# Substitutions in a minibinder against a Streptomyces family I36 peptidase inhibitor

The starting design is an 82-residue, four-helix minibinder whose C-terminal region sits against the strands of its target, a family I36 peptidase inhibitor from an unclassified Streptomyces. All structures and outcomes here come from computation, with nothing measured experimentally.

Target sequence: MNRLKRVLAAGAASITLATGLLGAGAGSASAASEDCPVGAMCVYAEGLSGLNGKPTDIFWTRGVHKIHNKYNYHWVFNNQTDGWTASLCRGADGTGCDVPVQAGYLRWTDLTPINTIVLRP

Starting binder sequence: QPPVSLAEVLPALEEFVAEVKEKLEDVEEYVKEIEEVLDEVEEAGPDKDSPKGRRALRKAMVKFIEEFPGTELTPAQVAILQ

Computed backbone of the complex, before any changes:
């Protein structure tokens, strides 16, 4: 317990551990991934509660995908397989790709400057 | 699906902590709230519903996300927000 409390004092590991324990029990049945198909990259509606709805955008194919009217913070979910990368890009032509989203992960990010999402193998 | 025990995840936590320490300048408040949640989960047991624990974790998760936007999280981790 003392060793575990010392680890928990570091902060972020505590959030991951507690979420993992409770999320493992609950998340196996109702994770956001059920509404974002396996193999796709998804964008959810603005705000933390956007995760409770279906994705507003779902992208499947390699290349540059334009997004429209996405302002402020959104959840995005890279549910692609085989380690495909997804990048949030400032340029309308798929340039300025400074914000990666790792395969299998969600990211809470400001989409205001983002005009395209680029999917690459 | 049996929940993962705290002892089973401890080594991965030590590695994760090393990666995020420089992000977490005001860690102490989060740690206190999370310790309270972990105590509630341990008391109730890993297989039991803990609505108070889920609400506290949701609050801590929201606070963390707001202070550290852009942190990547798994579907299981964000499930507490739903």
């Amino acid at each position: 317990m003392n060793r575990l409390k010392r680890v928990l004092a570091a902060g972020a590991a505590s959030i991951t551990l507690a979420t993992g324990l409770l999320g493992a029990g609950a998340g196996s049945a109702s994770a956001a991934s059920e509404d974002c198909p396996v193999g796709a990259m998804c964008v959810y509606a603005e705000g933390l509660s956007g995760l409770n709805g279906k994705p507003t955008d779902i992208f499947w194919t390699r290349g540059v995908h334009k997004i429209h009217n996405k302002y402020n913070y959104h959840w995005v979910f890279n549910n692609q397989t085989d380690g495909w990368t997804a990048s949030l890009c400032r340029g309308a032509d798929g340039t300025g790709c400074d914000v990666p989203v790792q395969a299998g992960y969600l990211r809470w990010t400001d989409l205001t400057p983002i005009n395209t999402i680029v999917l690459r193998p | 699906q049996p929940p993962v025990s705290l002892a089973e995840v401890l080594p991965a936590l030590e590695e994760f902590v090393a990666e995020v320490k420089e992000k977490l300048e005001d860690v102490e408040e989060y740690v206190k709230e999370i310790e309270e949640v972990l105590d509630e989960v341990e008391e109730a047991g890993p297989d039991k519903d803990s609505p108070k624990g889920r609400r506290a974790l949701r609050k801590a998760m929201v606070k963390f996300i707001e202070e550290f936007p852009g942190t990547e999280l798994t579907p299981a981790q964000v499930a507490i927000l739903q």

The loop between binder helices 3 and 4 runs along a target strand, with backbone hydrogen bonds joining binder Gly70 to target Trp108 and binder Leu73 to target Leu106. Binder Ile65, Leu73, Val78 and Leu81 gather around target Trp75, while binder Glu72 and Thr74 lie against target Tyr105. Each variant is made from and compared with the template, the best design up to that point.

## 1. Val27→Pro + Val37→Ala + Glu42→Asp

This variant is predicted to bind far less strongly than the template. None of these helix 2 residues steadily contacts the target beforehand, yet the variant cannot be placed with confidence. Proline interrupts helical hydrogen bonding and aspartate favors helices less than glutamate, so a disturbed fold is plausible, although no substitution is isolated.

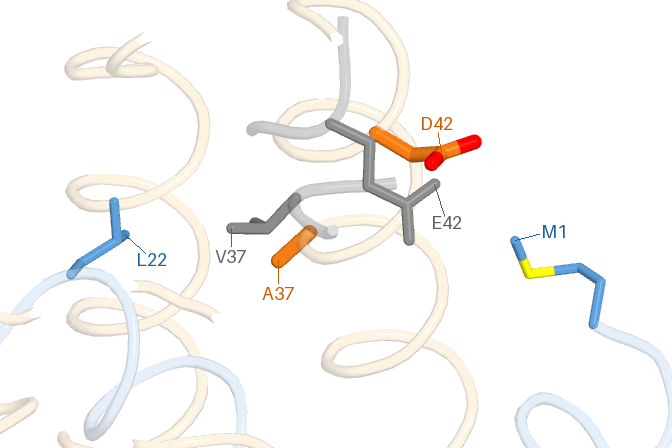
Glu42→Asp and Val37→Ala overlaid on the template pose near target Met1 and Leu22, with old side chains gray, new ones orange and target residues blue. Only one of the repeated predictions is pictured each time, with dashes for its possible hydrogen bonds; a bond that most other predictions lack is treated as absent in the text.

## 2. Lys21→Met

With Lys21→Met on the binder, predicted binding is sharply down against the template. Lys21, in helix 1, has no persistent target partner, and no reliable pose emerges with methionine. The contacts do not explain the loss.

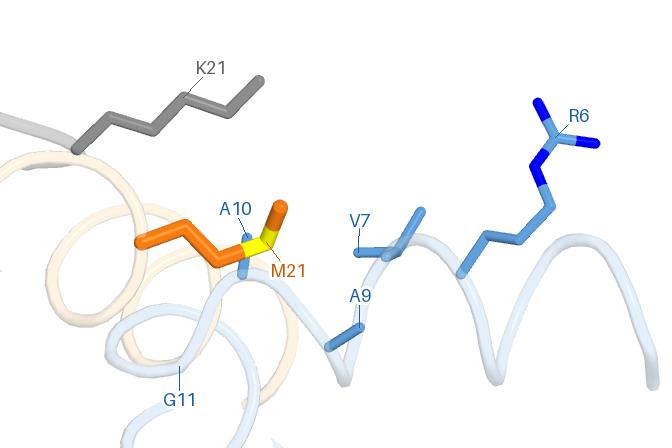
Lys21→Met overlaid on the template pose, with target Arg6, Val7 and Ala10.

## 3. Leu73→Phe

For predicted binding, Leu73→Phe is beneficial, and the variant becomes the template. Like leucine, the new loop residue rests against target Trp75 and keeps the backbone hydrogen bond to target Leu106. The pose shifts, and binder Gln82 stops packing against target Ala32. An aromatic ring may fit the broad tryptophan surface better than leucine does.

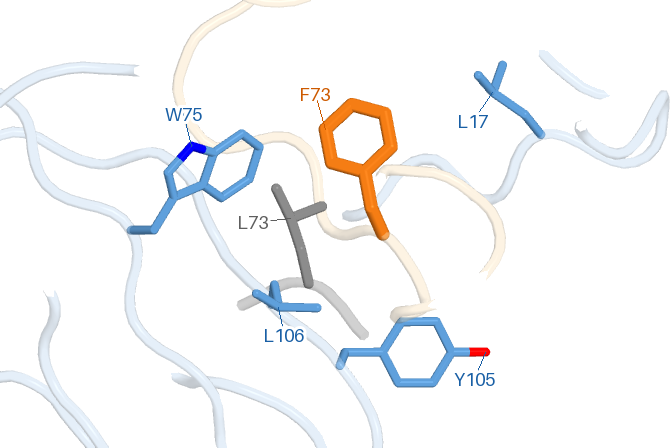
Leu73→Phe with target Trp75, Tyr105 and Leu106.

## 4. Lys23→Trp + Gly70→Gln + Thr74→Ala

The modelled variant binds far less strongly than the template. In the binder loop, Gln70 keeps a hydrogen bond to target Arg107 but loses the backbone pairing with Trp108, and Ala74 only grazes target Tyr105, where threonine packed. Binder Trp23, in helix 1, gains contact with target Val7. A loosened loop probably outweighs that gain, though the effects cannot be separated.

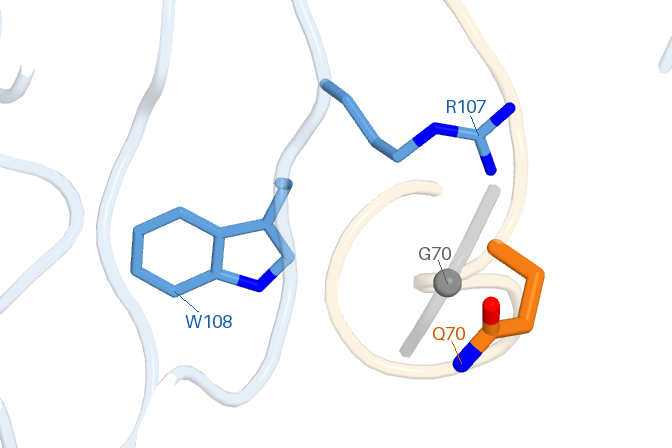
Gly70→Gln with target Arg107 and Trp108.

## 5. Leu38→Gly + Glu72→Gln + Ile80→Leu

These substitutions send computed binding far below the template's. Loop residue 72 still bonds to the backbone of target Gln102 but loses its other contacts with that residue. Gly38 gives up a marginal contact with target Gly20 and may destabilize binder helix 2, while position 80 in helix 4 has no steady partner either way. The cause remains unresolved.

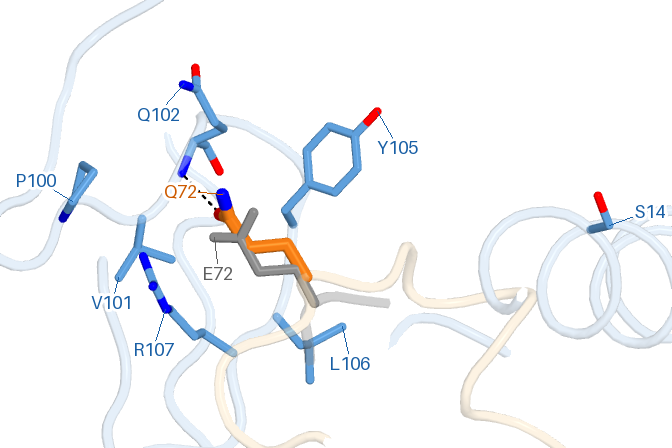
Glu72→Gln with target Gln102, Tyr105 and Arg107.

## 6. Glu25→Pro + Val41→Ile

This pair is beneficial for predicted binding and is carried forward. Neither loop position 25 nor helix 2 position 41 steadily touches the target, before or after. The pose shifts, bringing binder Glu19, Glu72 and Gln82 against target Ala18, Thr16 and Ala32, respectively. The benefit is presumably indirect, perhaps through a stiffer loop or fuller packing within the binder.

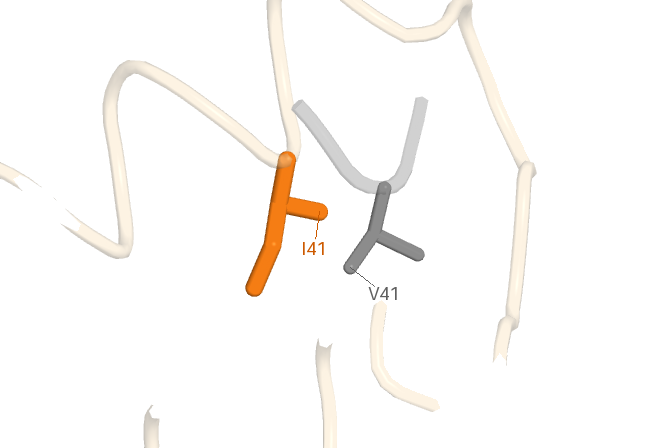
Val41→Ile, with the earlier binder overlaid on the variant's pose and no target residue close enough to draw.

## 7. Ala79→Ser

The Ala79→Ser variant is expected to bind about as strongly as the template, which is retained. Alanine in helix 4 only brushes target Ser30, and serine has no lasting contact. Binder Glu8 meets target Gly27, while the contacts gained in variant 6 disappear, suggesting that they contribute little.

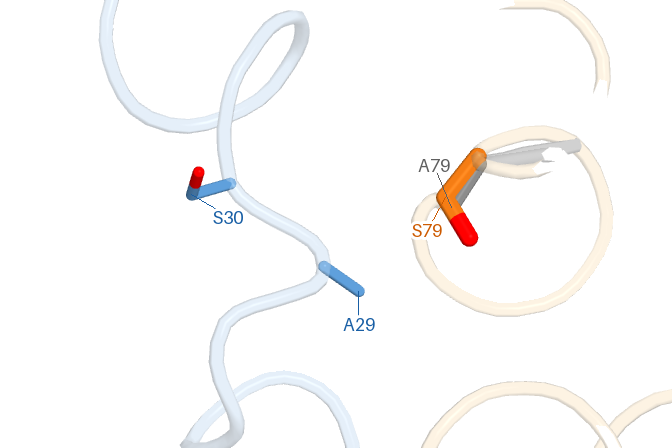
Ala79→Ser with target Ala29 and Ser30.

## 8. Phe68→His

With Phe68→His, predicted binding is essentially flat, and the template stands. The loop phenylalanine lies against target Lys5 and Leu8, whereas histidine merely skims target Ile15. In the shifted pose, binder Tyr30 also meets Ile15, and binder Glu19 leaves target Ala18. Contacts with the target's N-terminal segment appear exchangeable.

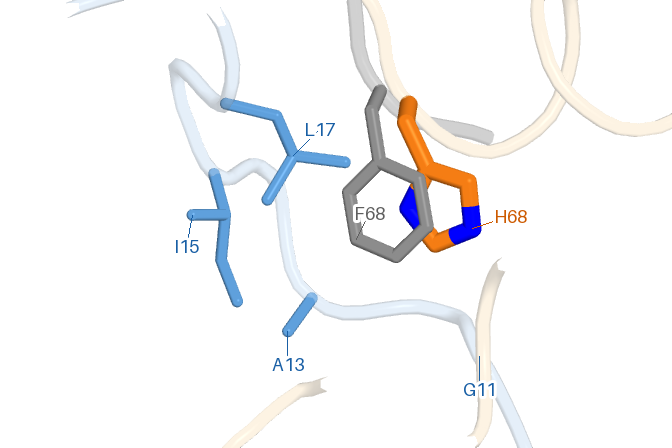
Phe68→His near target Ile15 and Leu17, with the earlier binder overlaid on the variant's pose.

## 9. Ser5→Pro + Leu38→Met

For modelled binding, this pair is neutral and is not adopted. Binder positions 5, in a loop, and 38, in helix 2, lack steady target contacts in both designs. Binder Glu72 parts from target Thr16 at no evident cost.

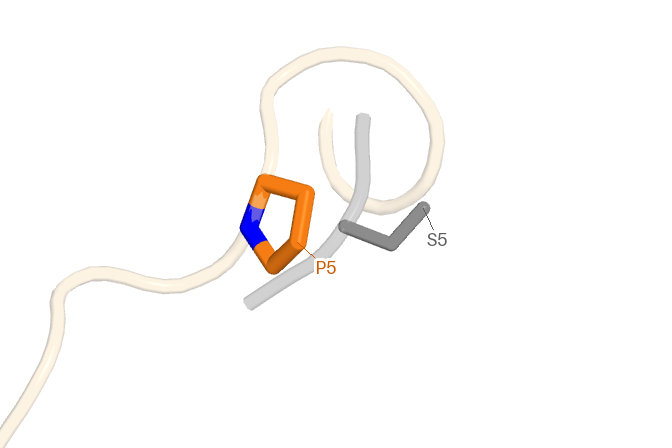
Ser5→Pro, with no target residue close enough to draw.

## 10. Glu15→Asp + Glu67→Leu + Pro75→Tyr

This variant is computed to bind much less strongly than the template. At the start of helix 4, Tyr75 keeps proline's contacts with target Phe77 and Leu106 and adds Ser28 and Ala32, but the pose shifts and binder Gln82 leaves target Ala31, among other losses. Binder Asp15 and Leu67 have no steady partners. The bulky ring may displace the binder, although the accompanying substitutions could also be responsible.

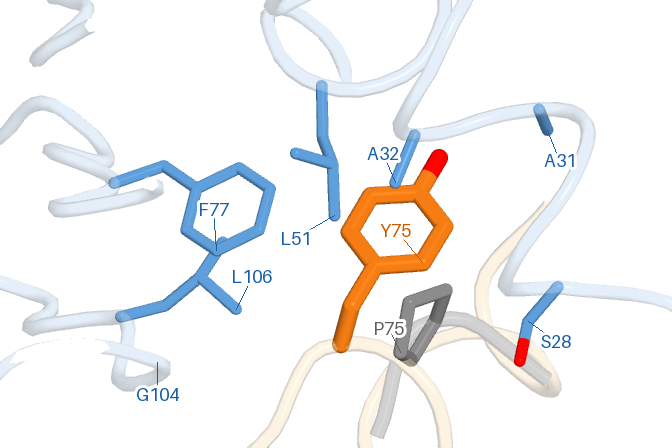
Pro75→Tyr with target Ser28, Ala32, Phe77 and Leu106.

## 11. Phe73→Leu + Val78→Tyr

With this pair on the binder, predicted binding drops steeply from the template's. No dependable pose is found. Leucine at 73 supports a pose in the starting design, so suspicion falls mainly on Tyr78. Valine at this helix 4 position nestles among target Leu51, Trp75 and Leu106, where tyrosine probably lacks room.

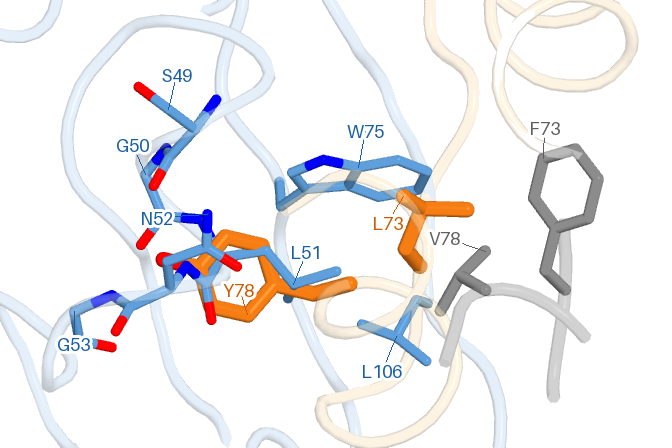
Val78→Tyr and Phe73→Leu overlaid on the template pose, with target Leu51, Trp75 and Leu106.

## 12. Ser5→Pro + Asp26→Asn + Leu38→Met

This combination is beneficial for predicted binding and becomes the template. Binder loop residue Asp26 touches target Leu4, whereas none of the new residues has a steady partner, and the shifted pose sheds contacts with target Leu8, Thr16 and Ala18. Variant 9 differs only at position 26, so Asn26 makes the difference, at least alongside Pro5 and Met38. The contacts do not reveal why.

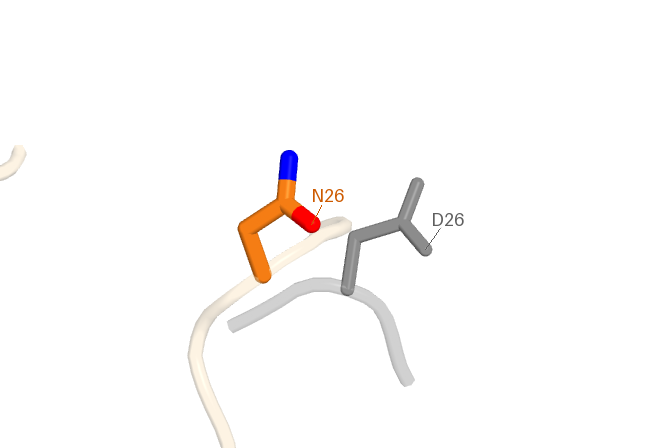
Asp26→Asn, with the earlier binder overlaid on the variant's pose and no target residue within drawing range.

## 13. Glu72→Leu

The Glu72→Leu variant is predicted to bind about as strongly as the template and is not kept. Leucine cannot form glutamate's salt bridge with target Arg107, but it still lies against that arginine and target Tyr105. Packing may therefore matter more than charge at this loop position, which also cautions against blaming Gln72 alone for variant 5.

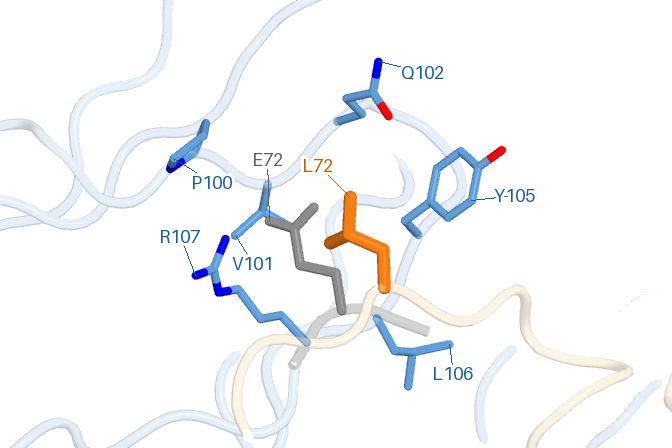
Glu72→Leu with target Gln102, Tyr105 and Arg107.

## 14. Leu81→Phe

Leu81→Phe brings computed binding down relative to the template. Both side chains reach target Trp75 from helix 4, but with phenylalanine the pose moves and binder Glu66 loses target Leu48. The exchange that helps at position 73 seems too bulky on this side of the tryptophan.

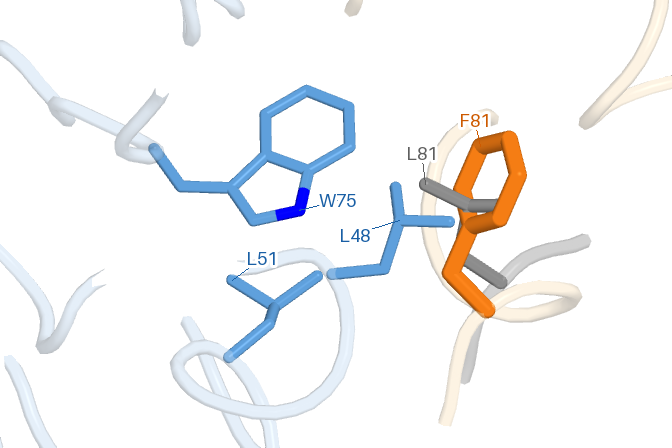
Leu81→Phe with target Leu48, Leu51 and Trp75.

## 15. Ile65→Tyr

For predicted binding, Ile65→Tyr is severely detrimental. Isoleucine extends from helix 3 to target Trp75 and Trp108, and the tyrosine variant has no credible placement. The space by these tryptophans probably suits a compact aliphatic group better than a long ring with a polar tip.

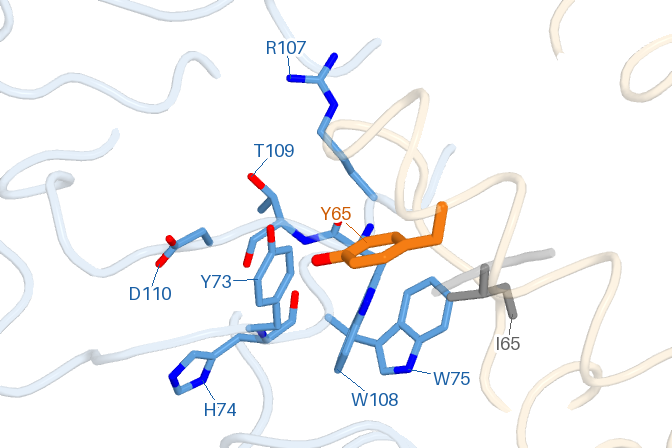
Ile65→Tyr overlaid on the template pose, with target Tyr73, Trp75 and Trp108.

## 16. Pro11→Phe + Glu14→Asn + Thr74→Tyr

The modelled variant binds less strongly than the template. Helix 1 positions 11 and 14 make no steady target contact in either design. In the loop, Tyr74 retains target Tyr105 and adds Gly20, but binder Val78 loses its packing against target Leu51 and Leu106. The larger loop residue may lever helix 4 out of position.

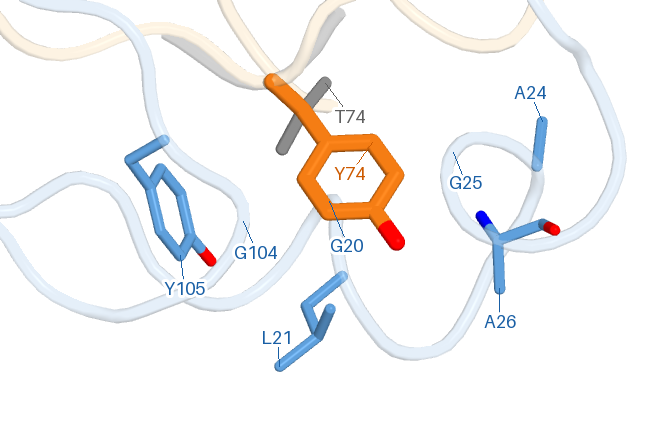
Thr74→Tyr near target Gly20 and Tyr105, with the earlier binder overlaid on the variant's pose.

## 17. Pro75→Lys

With Pro75→Lys, expected binding is about level with the template, which stays. Lysine preserves the packing against target Phe77 and Leu106, presumably through its aliphatic stem, and adds a salt bridge to target Asp35. Any benefit may be offset by the loss of proline's rigidity or of the contact between binder Gln82 and target Ala31.

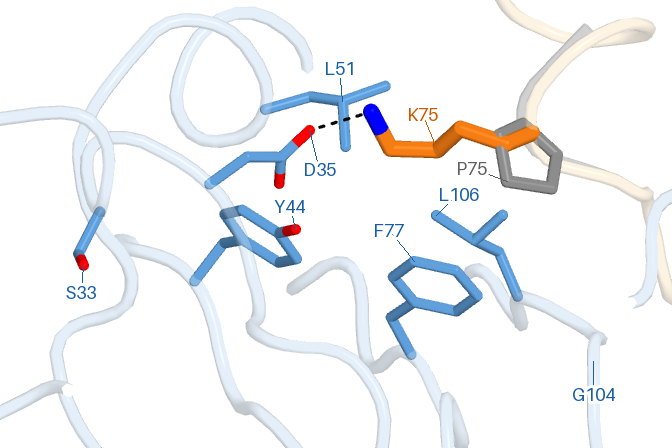
Pro75→Lys with target Asp35, Phe77 and Leu106.

## 18. Thr74→Tyr

On its own, Thr74→Tyr is strongly detrimental to predicted binding. Threonine lies against target Tyr105, whereas the variant cannot be positioned reliably. This supports tyrosine as the liability in variant 16, probably through its size, although the contacts do not explain the milder loss there.

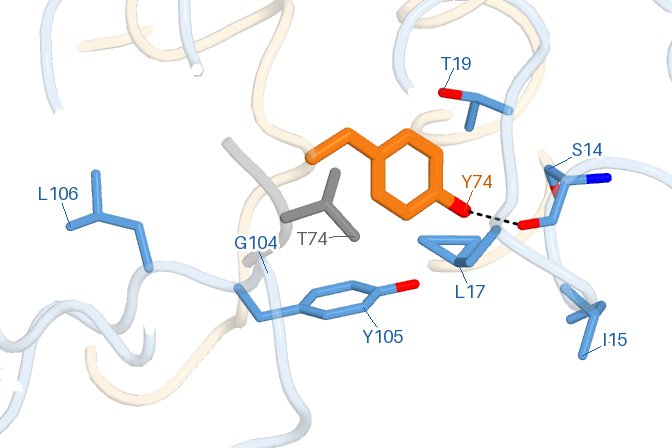
Thr74→Tyr with target Gly104, Tyr105 and Leu106.

## The final design and the target's preferences

Variant 12 is the best overall, with a confidently modelled interface and far better predicted binding than the starting design. It carries Ser5→Pro + Glu25→Pro + Asp26→Asn + Leu38→Met + Val41→Ile + Leu73→Phe.

Final binder sequence: QPPVPLAEVLPALEEFVAEVKEKLPNVEEYVKEIEEVMDEIEEAGPDKDSPKGRRALRKAMVKFIEEFPGTEFTPAQVAILQ

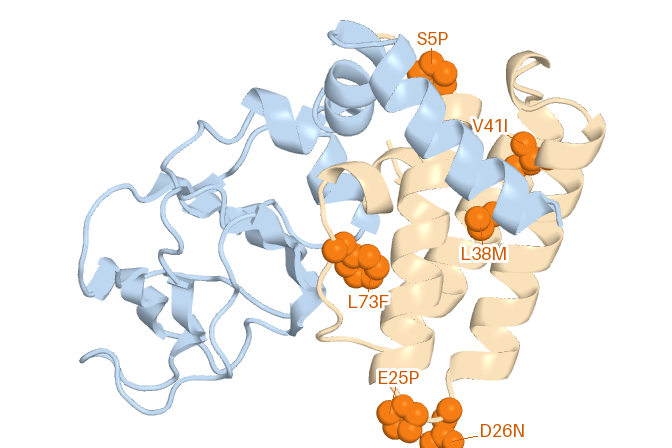
The final complex, with the target pale blue, the binder pale orange and side chains that differ from the start as orange spheres.

The predictions favor a binder that pairs its loop backbone with target Leu106 and Trp108 and surrounds target Trp75 with closely sized hydrophobic groups. On the binder, this means phenylalanine at 73 and aliphatic residues at 65, 78 and 81. Glycine at 70 and threonine at 74 appear worth keeping, although the evidence for glycine comes from a combined variant. Position 72 accepts glutamate or leucine against target Tyr105 and Arg107, and position 75 accepts proline or lysine against target Phe77 and Leu106, with no clear advantage from a salt bridge at either.

Substitutions away from this patch can help or harm, and contacts with the target's N-terminal segment are a poor guide to which. Within the patch, the predictions argue against tyrosine at binder positions 65 and 74, phenylalanine at 81 and, less certainly, tyrosine at 75 and 78.